Researcher: Which surface of the target does this minibinder cover?

Modeller: The target is a DUF371 domain-containing protein from a Thermoproteota archaeon. The surface in question combines strands with neighbouring loops and is rich in charged and polar side chains. All structures and binding effects here are predictions, not measurements.

Researcher: The target sequence is: MLLFPLVHLAFYVRVRDNFVGLIKEIIRAKGHPNITGRHETTIEVTRDPEISPRADCIIGVMADKAVKHISPELKEHLLAGGKIEVMISVEDSVFSFEARGSPKLKLLSDKEIVFRKSTYVDERTIAIEATAAAKDVPRPMIEMLKKGKNLLIEIRAL

The 64-residue starting binder is: MIDLSALSPEERRIVLQEMADRVQAELERDYYTASARSGLASPEATRRADALERIRDRLRALLR

Co-folded model of the target and the binder:
């Protein structure tokens, strides 16, 4: 018996694990003067160009994607309850947190993406049990967003 | 009228959390974005958003 199958299996497993780590989504959005970043349990971005001064959960407007638009591969990972890392970048500043999917996710909204610390799910929810909310976004980053700076959100399957 | 005293403490917590989450989702969907129907500029929409925010905050205070 050749050892080729065992080496091939080890390579396949390593490639598969690396492929899961390559599942990612990039969302681009803009800041807005009404961003406050003070909500205690959620982080949200919207495709809408304008937000109310009351919208203390929203950190980006004019997003190029809503939860309906994320890749099929990331949707499958989230619906399986997979964990994700979320990285938010504004210029040189970076802030990251973790969250998880759920079989109960709907992934139907064409307007928003919501990360929730709770386990509540609606049509806009991309992930639950998030380790951060809008209030945890660094104040210097919030100040840049209030000036209209661009926001990049990277979601990686873990 | 819903009688919360008929629920166990744990059941009461679950119900209150669900109510607070639903109010927050309505605020997010209907009052916080420009894609919400035109009501944010009207006195009626402002009063409703204010009331929903007060209800949400009271529900959260009951959970602390």
């Amino acid at each position: 018996m050749l050892l080729f199958p065992l080496v091939h299996l080890a390579f396949y497993v390593r490639v598969r694990d690396n492929f899961v780590g390559l599942i990612k989504e990039i969302i681009r959005a803009k800041g807005h003067p009404n961003i406050t970043g003070r909500h205690e349990t959620t982080i949200e971005v919207t495709r809408d160009p304008e937000i109310s001064p009351r919208a203390d959960c929203i950190i980006g407007v004019m997003a190029d994607k809503a939860v309906k638009h994320i890749s099929p591969e990331l949707k499958e990972h989230l619906l399986a309850g997979g964990k994700i890392e979320v990285m938010i970048s504004v210029e040189d500043s970076v802030f990251s947190f973790e969250a998880r999917g759920s079989p109960k996710l709907k992934l139907l909204s064409d307007k928003e993406i919501v990360f929730r610390k709770s386990t509540y799910v609606d049509e806009r929810t991309i992930a639950i049990e998030a380790t951060a909310a809008a209030k945890d976004v660094p104040r210097p980053m919030i100040e840049m967003l209030k000036k209209g700076k661009n926001l990049l959100i990277e979601i990686r399957a873990l | 009228m819903i009688d919360l005293s008929a629920l166990s403490p744990e059941e009461r917590r679950i119900v209150l959390q669900e109510m607070a989450d639903r109010v927050q989702a309505e605020l997010e969907r209907d009052y916080y974005t420009a894609s919400a129907r035109s009501g944010l500029a009207s006195p009626e929409a402002t009063r409703r958003a204010d009331a929903l925010e007060r209800i949400r905050d009271r529900l959260r205070a009951l959970l602390r």

Numbered residues are the binder's unless we call them the target's. The first trial changes Ala25 to Lys in helix 1 and Glu53 to Trp in helix 2. The start has no reliable bound position, so their contacts are unknown. True or false: variant and start bind about equally?

Modeller: False; the variant is predicted to bind worse. It has no reliable position either, so contacts offer no explanation. The start remains the incumbent, the best design so far, on which each trial builds.

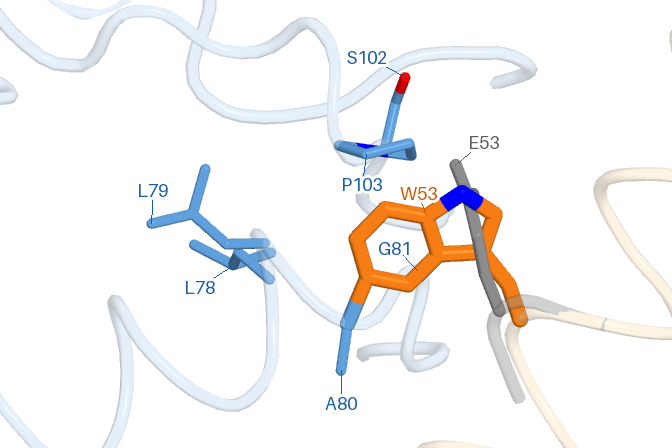
Overlay of Glu53 to Trp near target Leu78, Leu79 and Pro103, with the old side chain gray, the new one orange and target residues blue. Each close-up shows one of several predicted models, with close polar atoms joined by dashes; some don't hold up in repeat predictions, and the text doesn't count them.

Researcher: Next come Asp21 to Ser in helix 1, Ser35 to His in the loop and Thr46 to Trp in helix 2, again without known contacts. Would ordering this give me a better binder?

Modeller: No, a worse one by prediction. Its placement stays uncertain, and so does the cause.

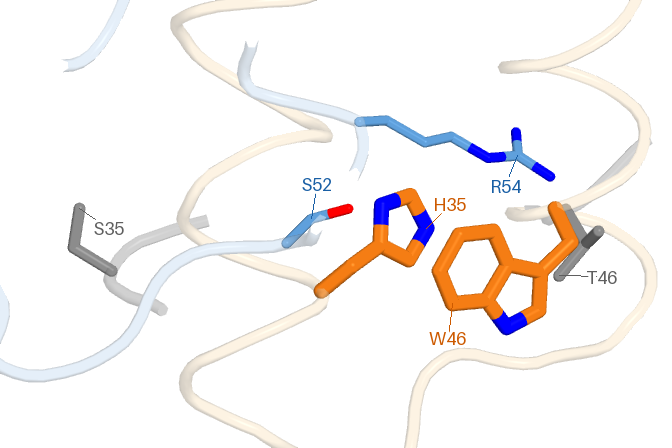
Overlay of Ser35 to His and Thr46 to Trp near target Ser52 and Arg54.

Researcher: Does binding get worse or better with Thr46 to Gln and Arg60 to Asp, both in helix 2 and without known partners?

Modeller: Far better, the prediction says, and this becomes the incumbent. The binder now has a defined position, with Gln46 grazing target Arg54 and Asp60 near target Glu40. A faint contact and a pairing of like charges don't explain the gain, and neither substitution can be credited alone.

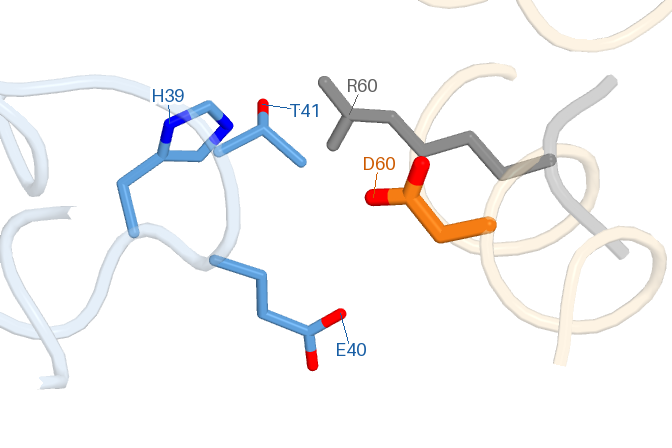
Arg60 to Asp beside target His39, Glu40 and Thr41.

Researcher: Now Glu28 to Gly, Ala49 to Pro and Arg56 to Tyr. In helix 1, Glu28 forms salt bridges with target Arg116 and Arg124 and hydrogen-bonds to target Thr42. In helix 2, Ala49 rests against target Arg54, and Arg56 pairs with target Asp56. The effect?

Modeller: Negative, and strongly so in the prediction, with no dependable placement left. Losing charge pairs while putting glycine and proline into helices could damage both interface and fold.

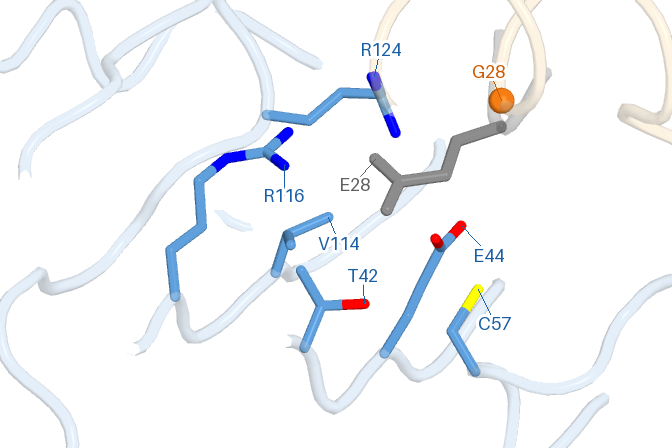
Overlay of Glu28 to Gly near target Thr42, Arg116 and Arg124.

Researcher: Take Glu18 to Met, Glu28 to Thr and Arg29 to Ser, all in helix 1. Glu18 brushes target Tyr120, Arg29 brushes target Arg124, and Glu28 holds its salt bridges. I claim this binds about as well as the incumbent. True or false?

Modeller: False; computed binding is far worse, and the binder has no clear position. Threonine cannot replace glutamate's charge, which is a plausible cause.

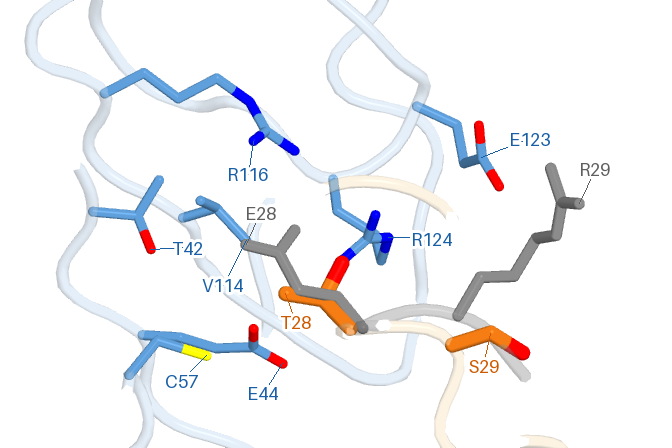
Overlay of Glu28 to Thr and Arg29 to Ser near target Arg116 and Arg124.

Researcher: What about Glu18 to Ile with Ala25 to Gln? Glu18 skims target Tyr120, while Ala25 lies against that ring and makes a backbone hydrogen bond to target Arg124. Would I get a better binder?

Modeller: No, a much worse one is predicted. Ile18 makes no lasting contact. Gln25 touches and hydrogen-bonds to target Tyr120, but Arg22 leaves that ring, and hydrogen bonds vanish from Asp21 to target Ser118 and from Glu28 to target Thr42. The larger glutamine may displace helix 1.

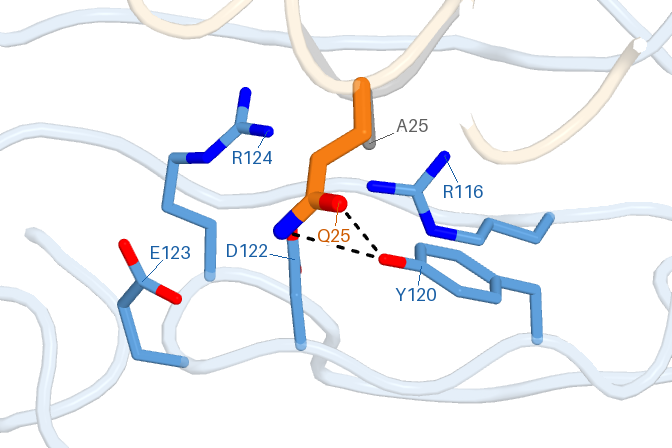
Ala25 to Gln beside target Tyr120 and Arg124.

Researcher: Consider Asp30 to Asn, Thr33 to Ile and Ala49 to Val. Asp30 has no regular partner, the loop's Thr33 touches target Thr46 and hydrogen-bonds to target Asp48, and Ala49 meets target Arg54. Worse or better?

Modeller: Much worse, by prediction, without a settled pose. Isoleucine lacks the hydroxyl that suits target Asp48, though the other substitutions may contribute.

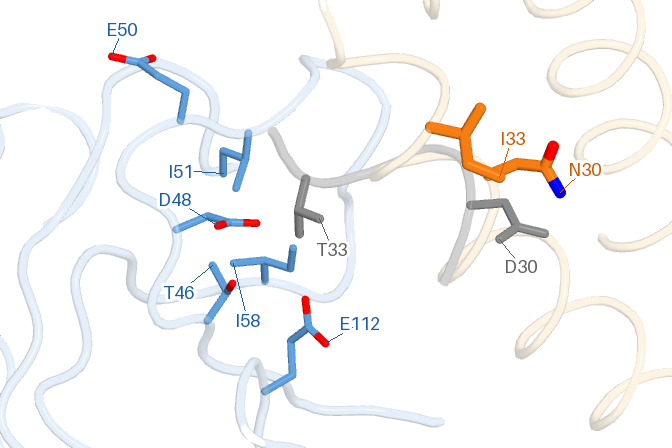
Overlay of Thr33 to Ile and Asp30 to Asn near target Thr46 and Asp48.

Researcher: Then Glu28 to Asp, Leu40 to Ile and Glu53 to Met. Glu28 bridges to the target arginines, Leu40 in the loop grazes target Ser52, and Glu53 pairs with target Arg54. What is the effect?

Modeller: Strongly negative for predicted binding, with no trustworthy placement. Aspartate keeps the charge but may lack the reach, and methionine cannot form a salt bridge.

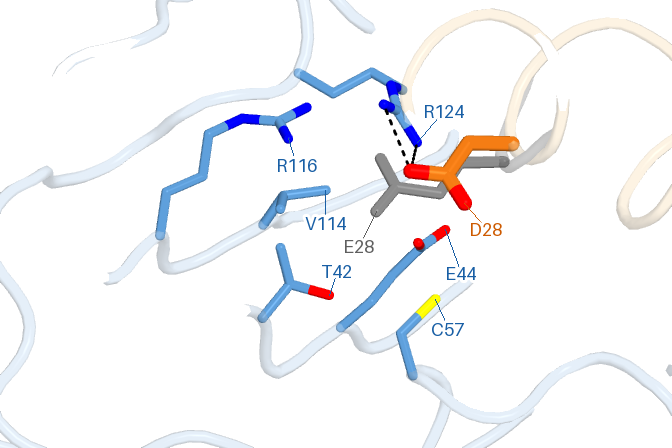
Glu28 to Asp with target Val114, Arg116 and Arg124.

Researcher: This trial has Ala34 to Pro, Glu53 to Arg and Leu62 to Gln. Ala34 in the loop touches target Asp48 and Glu50, sharing a backbone hydrogen bond with the latter. Glu53 pairs with target Arg54, and Leu62 has no stable contact. About equal to the incumbent, true or false?

Modeller: False; it is predicted to bind better and becomes the incumbent. Arg53 lies along target Arg54 and forms a salt bridge with target Asp56, Pro34 touches target Glu50, and Gln62 stays free. Elsewhere some contacts lapse, while Glu28 gains target Val114 and Asp50 gains target Arg54. The new bridge may help, as may a loop stiffened by proline.

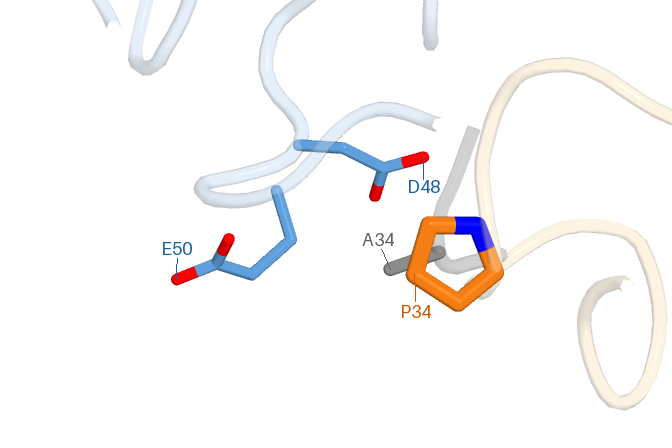
Ala34 to Pro beside target Asp48 and Glu50.

Researcher: Would ordering Val15 to Ala, Val23 to Ile and Arg58 to Ala improve on that? None of these helical positions consistently touches the target.

Modeller: Yes, modelled binding is better, and all three carry forward. The new residues make no lasting contact either, so the interface doesn't explain it. Helix stability or internal packing might.

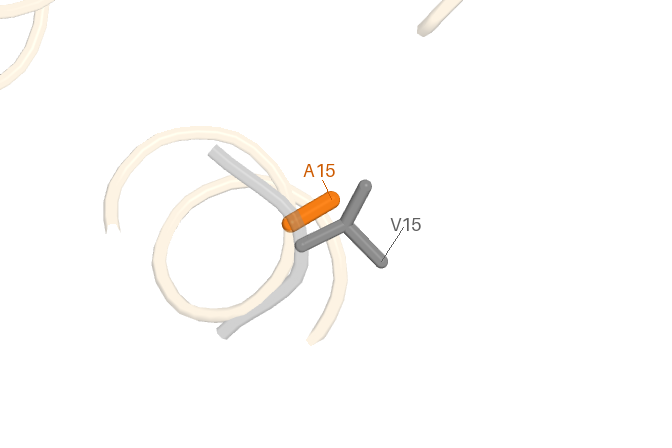
Val15 to Ala, with no target residue close enough to draw.

Researcher: Next are Gln24 to His, Pro34 to Glu and Arg56 to Lys. Gln24 hydrogen-bonds to target His39, Pro34 now touches target Asp48 and Glu50, and Arg56 touches target His39 while bridging to target Asp56. Does binding get worse or better?

Modeller: Far worse is the expectation, and the pose becomes uncertain. Glu34 may be repelled by the target's acids, while the other substitutions could disturb contacts around target His39.

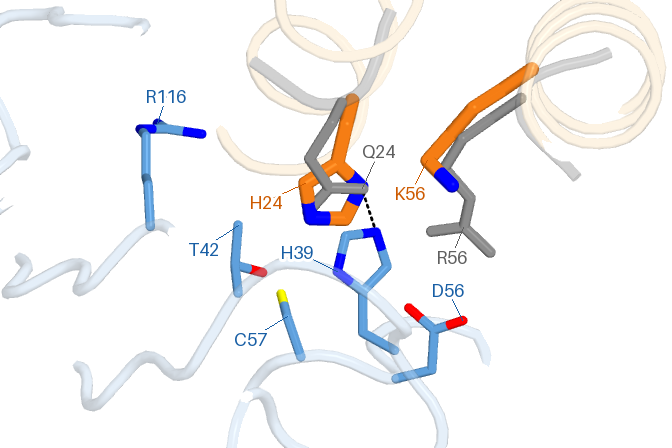
Overlay of Gln24 to His and Arg56 to Lys near target His39 and Asp56.

Researcher: And Arg56 to Lys with Asp60 to Asn? Arg56 has those same partners, and Asp60 sits near the like-charged target Glu40. In a word?

Modeller: Negative, by a large predicted margin. Lys56 hydrogen-bonds to target His39 but lacks the bridge to target Asp56, Asn60 has no steady partner, and helix 1 contacts shift. Arginine's broad, far-reaching charged group may be needed, although this trial doesn't isolate it.

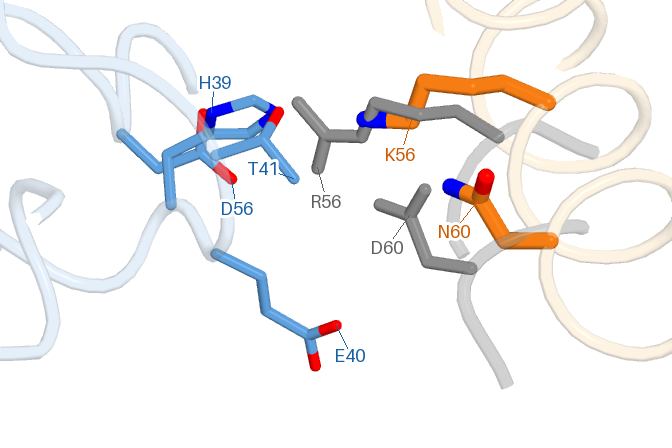
Arg56 to Lys and Asp60 to Asn beside target His39, Glu40 and Asp56.

Researcher: Take Tyr31 to Ala, Arg53 to Lys and Arg64 to Lys. Tyr31 grazes target Ser52, Arg53 engages target Asp56 and the backbone of target Arg54, and the terminal Arg64 pairs with target Glu40. True or false: binding stays about equal?

Modeller: False; it is predicted to be worse. Lys53 keeps the arginine's contacts and Ala31 brushes target Ser52 and Arg54, but Lys64 loses the salt bridge. That could matter, as could hydrogen bonds lost from Gln24 to target His39 and from Tyr32 to target Arg54.

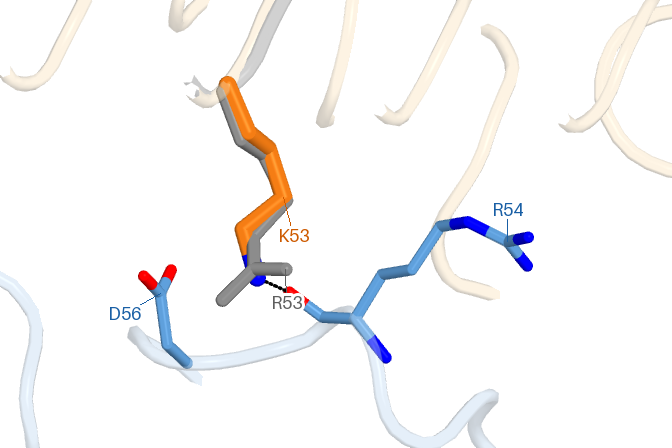
Arg53 to Lys beside target Arg54 and Asp56.

Researcher: Now Glu28 to Lys, Tyr32 to Met and Arg56 to Lys. Glu28 and Arg56 hold their salt bridges. Tyr32, ending helix 1, nestles against target Arg54, Ala55 and Cys57 and hydrogen-bonds to the target backbone. Would this be a better binder to order?

Modeller: No, a far worse one as modelled, with no definite pose. Lys28 would face the target's arginines with their own charge, and methionine lacks tyrosine's ring and hydroxyl. Any of the three could contribute.

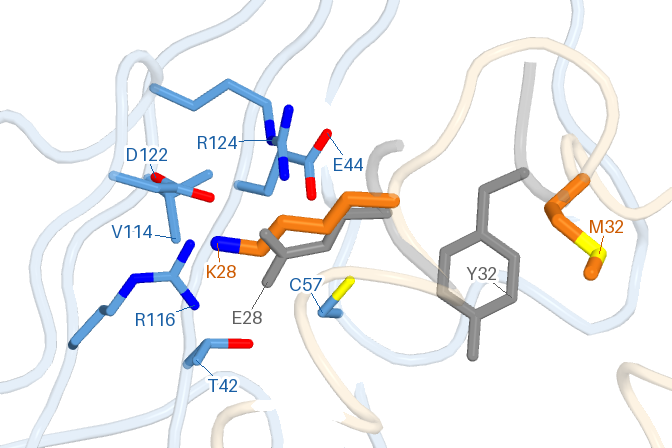
Overlay of Glu28 to Lys and Tyr32 to Met near target Cys57, Arg116 and Arg124.

Researcher: How about Arg29 to Phe, Gln46 to Arg and Arg53 to Ser? Arg29 lies near target Arg124, Gln46 rests on target Arg54, and Arg53 engages target Arg54 and Asp56. Worse or better?

Modeller: Much worse, according to the prediction. Phe29 hardly reaches target Arg124, Arg46 brings positive charge against target Arg54, and Ser53 loses contact. Repulsion and the missing salt bridge are both plausible causes.

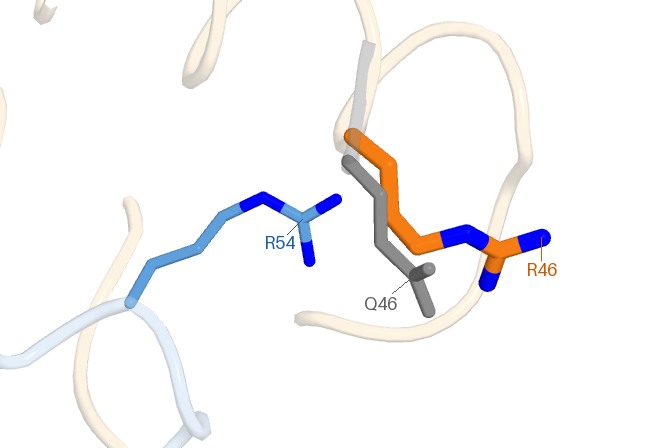
Gln46 to Arg beside target Arg54.

Researcher: What is the effect of Gln24 to Arg, Arg53 to Ile and Asp60 to Ser? Gln24 bonds to target His39, Arg53 to target Arg54 and Asp56, and Asp60 neighbours target Glu40.

Modeller: Sharply negative for computed binding, leaving the placement unresolved. Isoleucine cannot make Arg53's polar contacts, and Arg24 may fit poorly beside target His39.

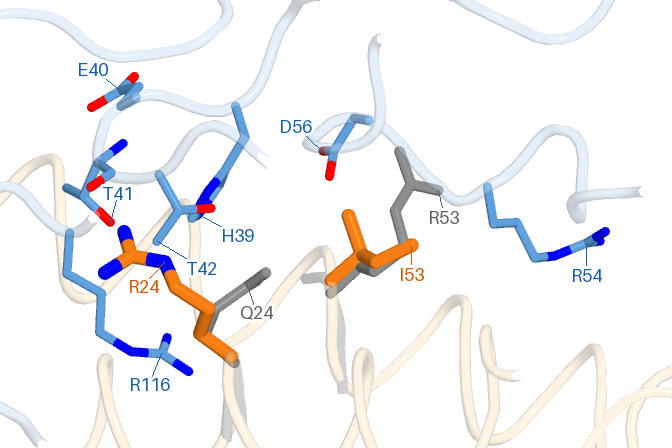
Overlay of Gln24 to Arg and Arg53 to Ile near target His39, Arg54 and Asp56.

Researcher: Consider Tyr32 to Arg with Arg53 to Trp. Both old residues lie against target Arg54 and hydrogen-bond to its backbone. The claim is that this matches the incumbent. True or false?

Modeller: False; predicted binding is far worse, and no reliable pose emerges. Replacing both probably undoes the hold on that target loop.

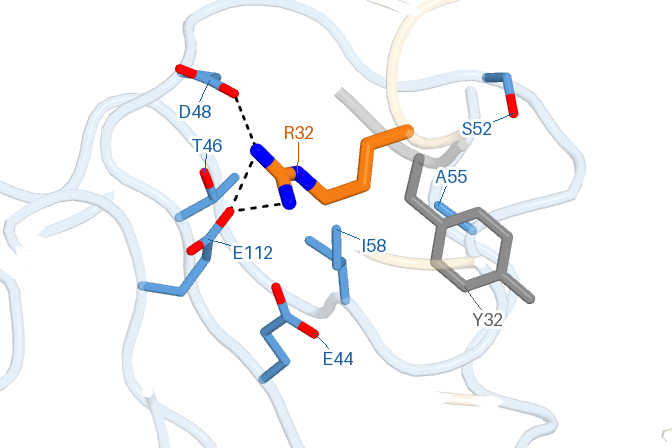
Tyr32 to Arg with target Glu44, Ser52 and Ala55.

Researcher: Would Asp21 to Ser, Glu28 to Ala and Leu40 to Phe give me a better binder? Asp21 hydrogen-bonds to target Ser118 and touches target Tyr120, Glu28 pairs with the target arginines, and Leu40 leans on target Ile51 and Ser52.

Modeller: No, a much worse one is expected, with no clear placement. The smaller residues give up polar contacts, and phenylalanine may crowd the loop.

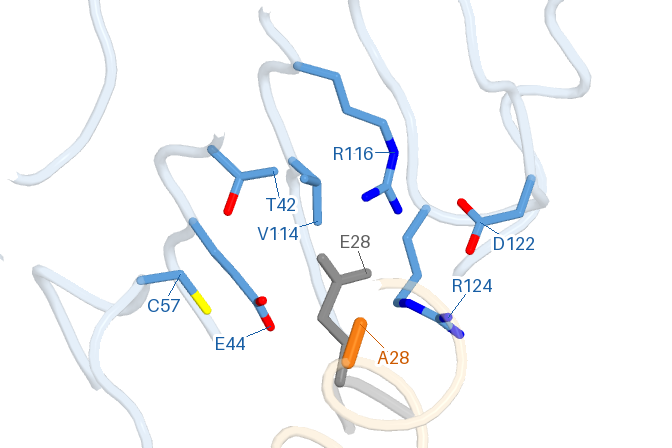
Overlay of Glu28 to Ala near target Val114, Arg116 and Arg124.

Researcher: Take Gln24 to Arg and Ala25 to Pro, where Gln24 meets target His39 and Ala25 meets target Tyr120 and Arg124. Does binding get worse or better?

Modeller: Far worse in the prediction, and the pose is undetermined. Proline probably distorts helix 1, though Arg24 may share the blame.

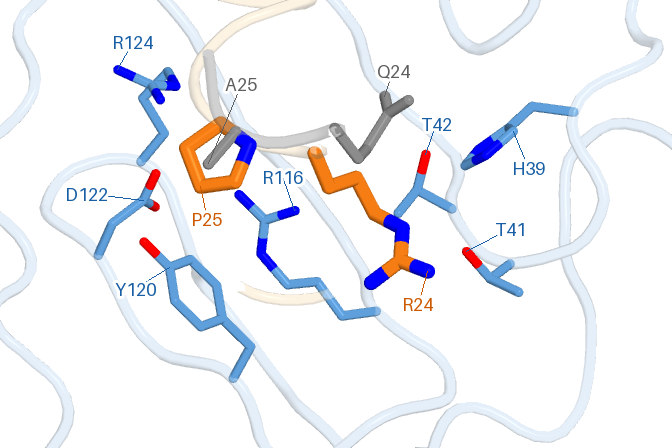
Overlay of Ala25 to Pro and Gln24 to Arg near target His39, Tyr120 and Arg124.

Researcher: Which design is best overall?

Modeller: The incumbent from the tenth trial, which has a well-defined modelled interface and is predicted to bind far better than the start. It carries Val15 to Ala, Val23 to Ile, Ala34 to Pro, Thr46 to Gln, Glu53 to Arg, Arg58 to Ala, Arg60 to Asp and Leu62 to Gln.

Its sequence is: MIDLSALSPEERRIALQEMADRIQAELERDYYTPSARSGLASPEAQRRADALRRIRDALDAQLR

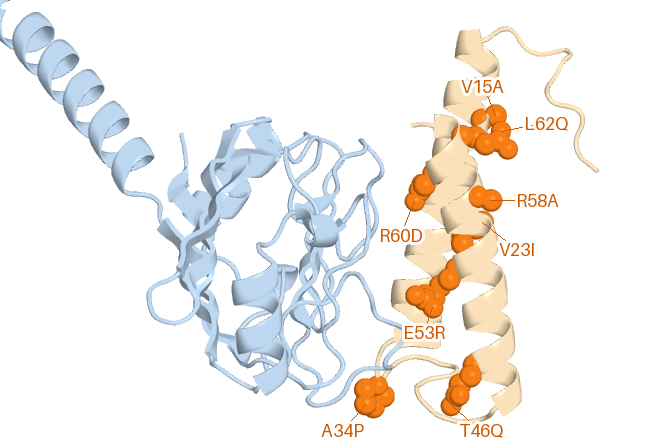
The whole final complex, with the target pale blue, the binder pale orange and side chains that differ from the start as orange spheres.

Researcher: What does this target want from a binder?

Modeller: The predictions favor charges matched to its mixed surface, though every trial combines substitutions, so individual preferences are inferred. Helix 1 offers Glu28 to target Arg116 and Arg124, hydrogen-bonding Asp21 and Gln24 to target Ser118 and His39, and a small Ala25 to target Tyr120. Tyr32 sets a ring against the target loop around Arg54, while Thr33 and Ser35 offer hydroxyls to target Asp48. Further along, the predictions favor long positive side chains at 53 and 56 for target Asp56, acidic Asp50 and neutral Gln46 beside target Arg54, and Arg64 for target Glu40.

They disfavor designs that shorten, neutralize or reverse Glu28, enlarge Ala25, replace Tyr32, remove the charge at 53 or put proline inside a helix. Even lysine looks an unsafe stand-in for arginine at 56 and 64.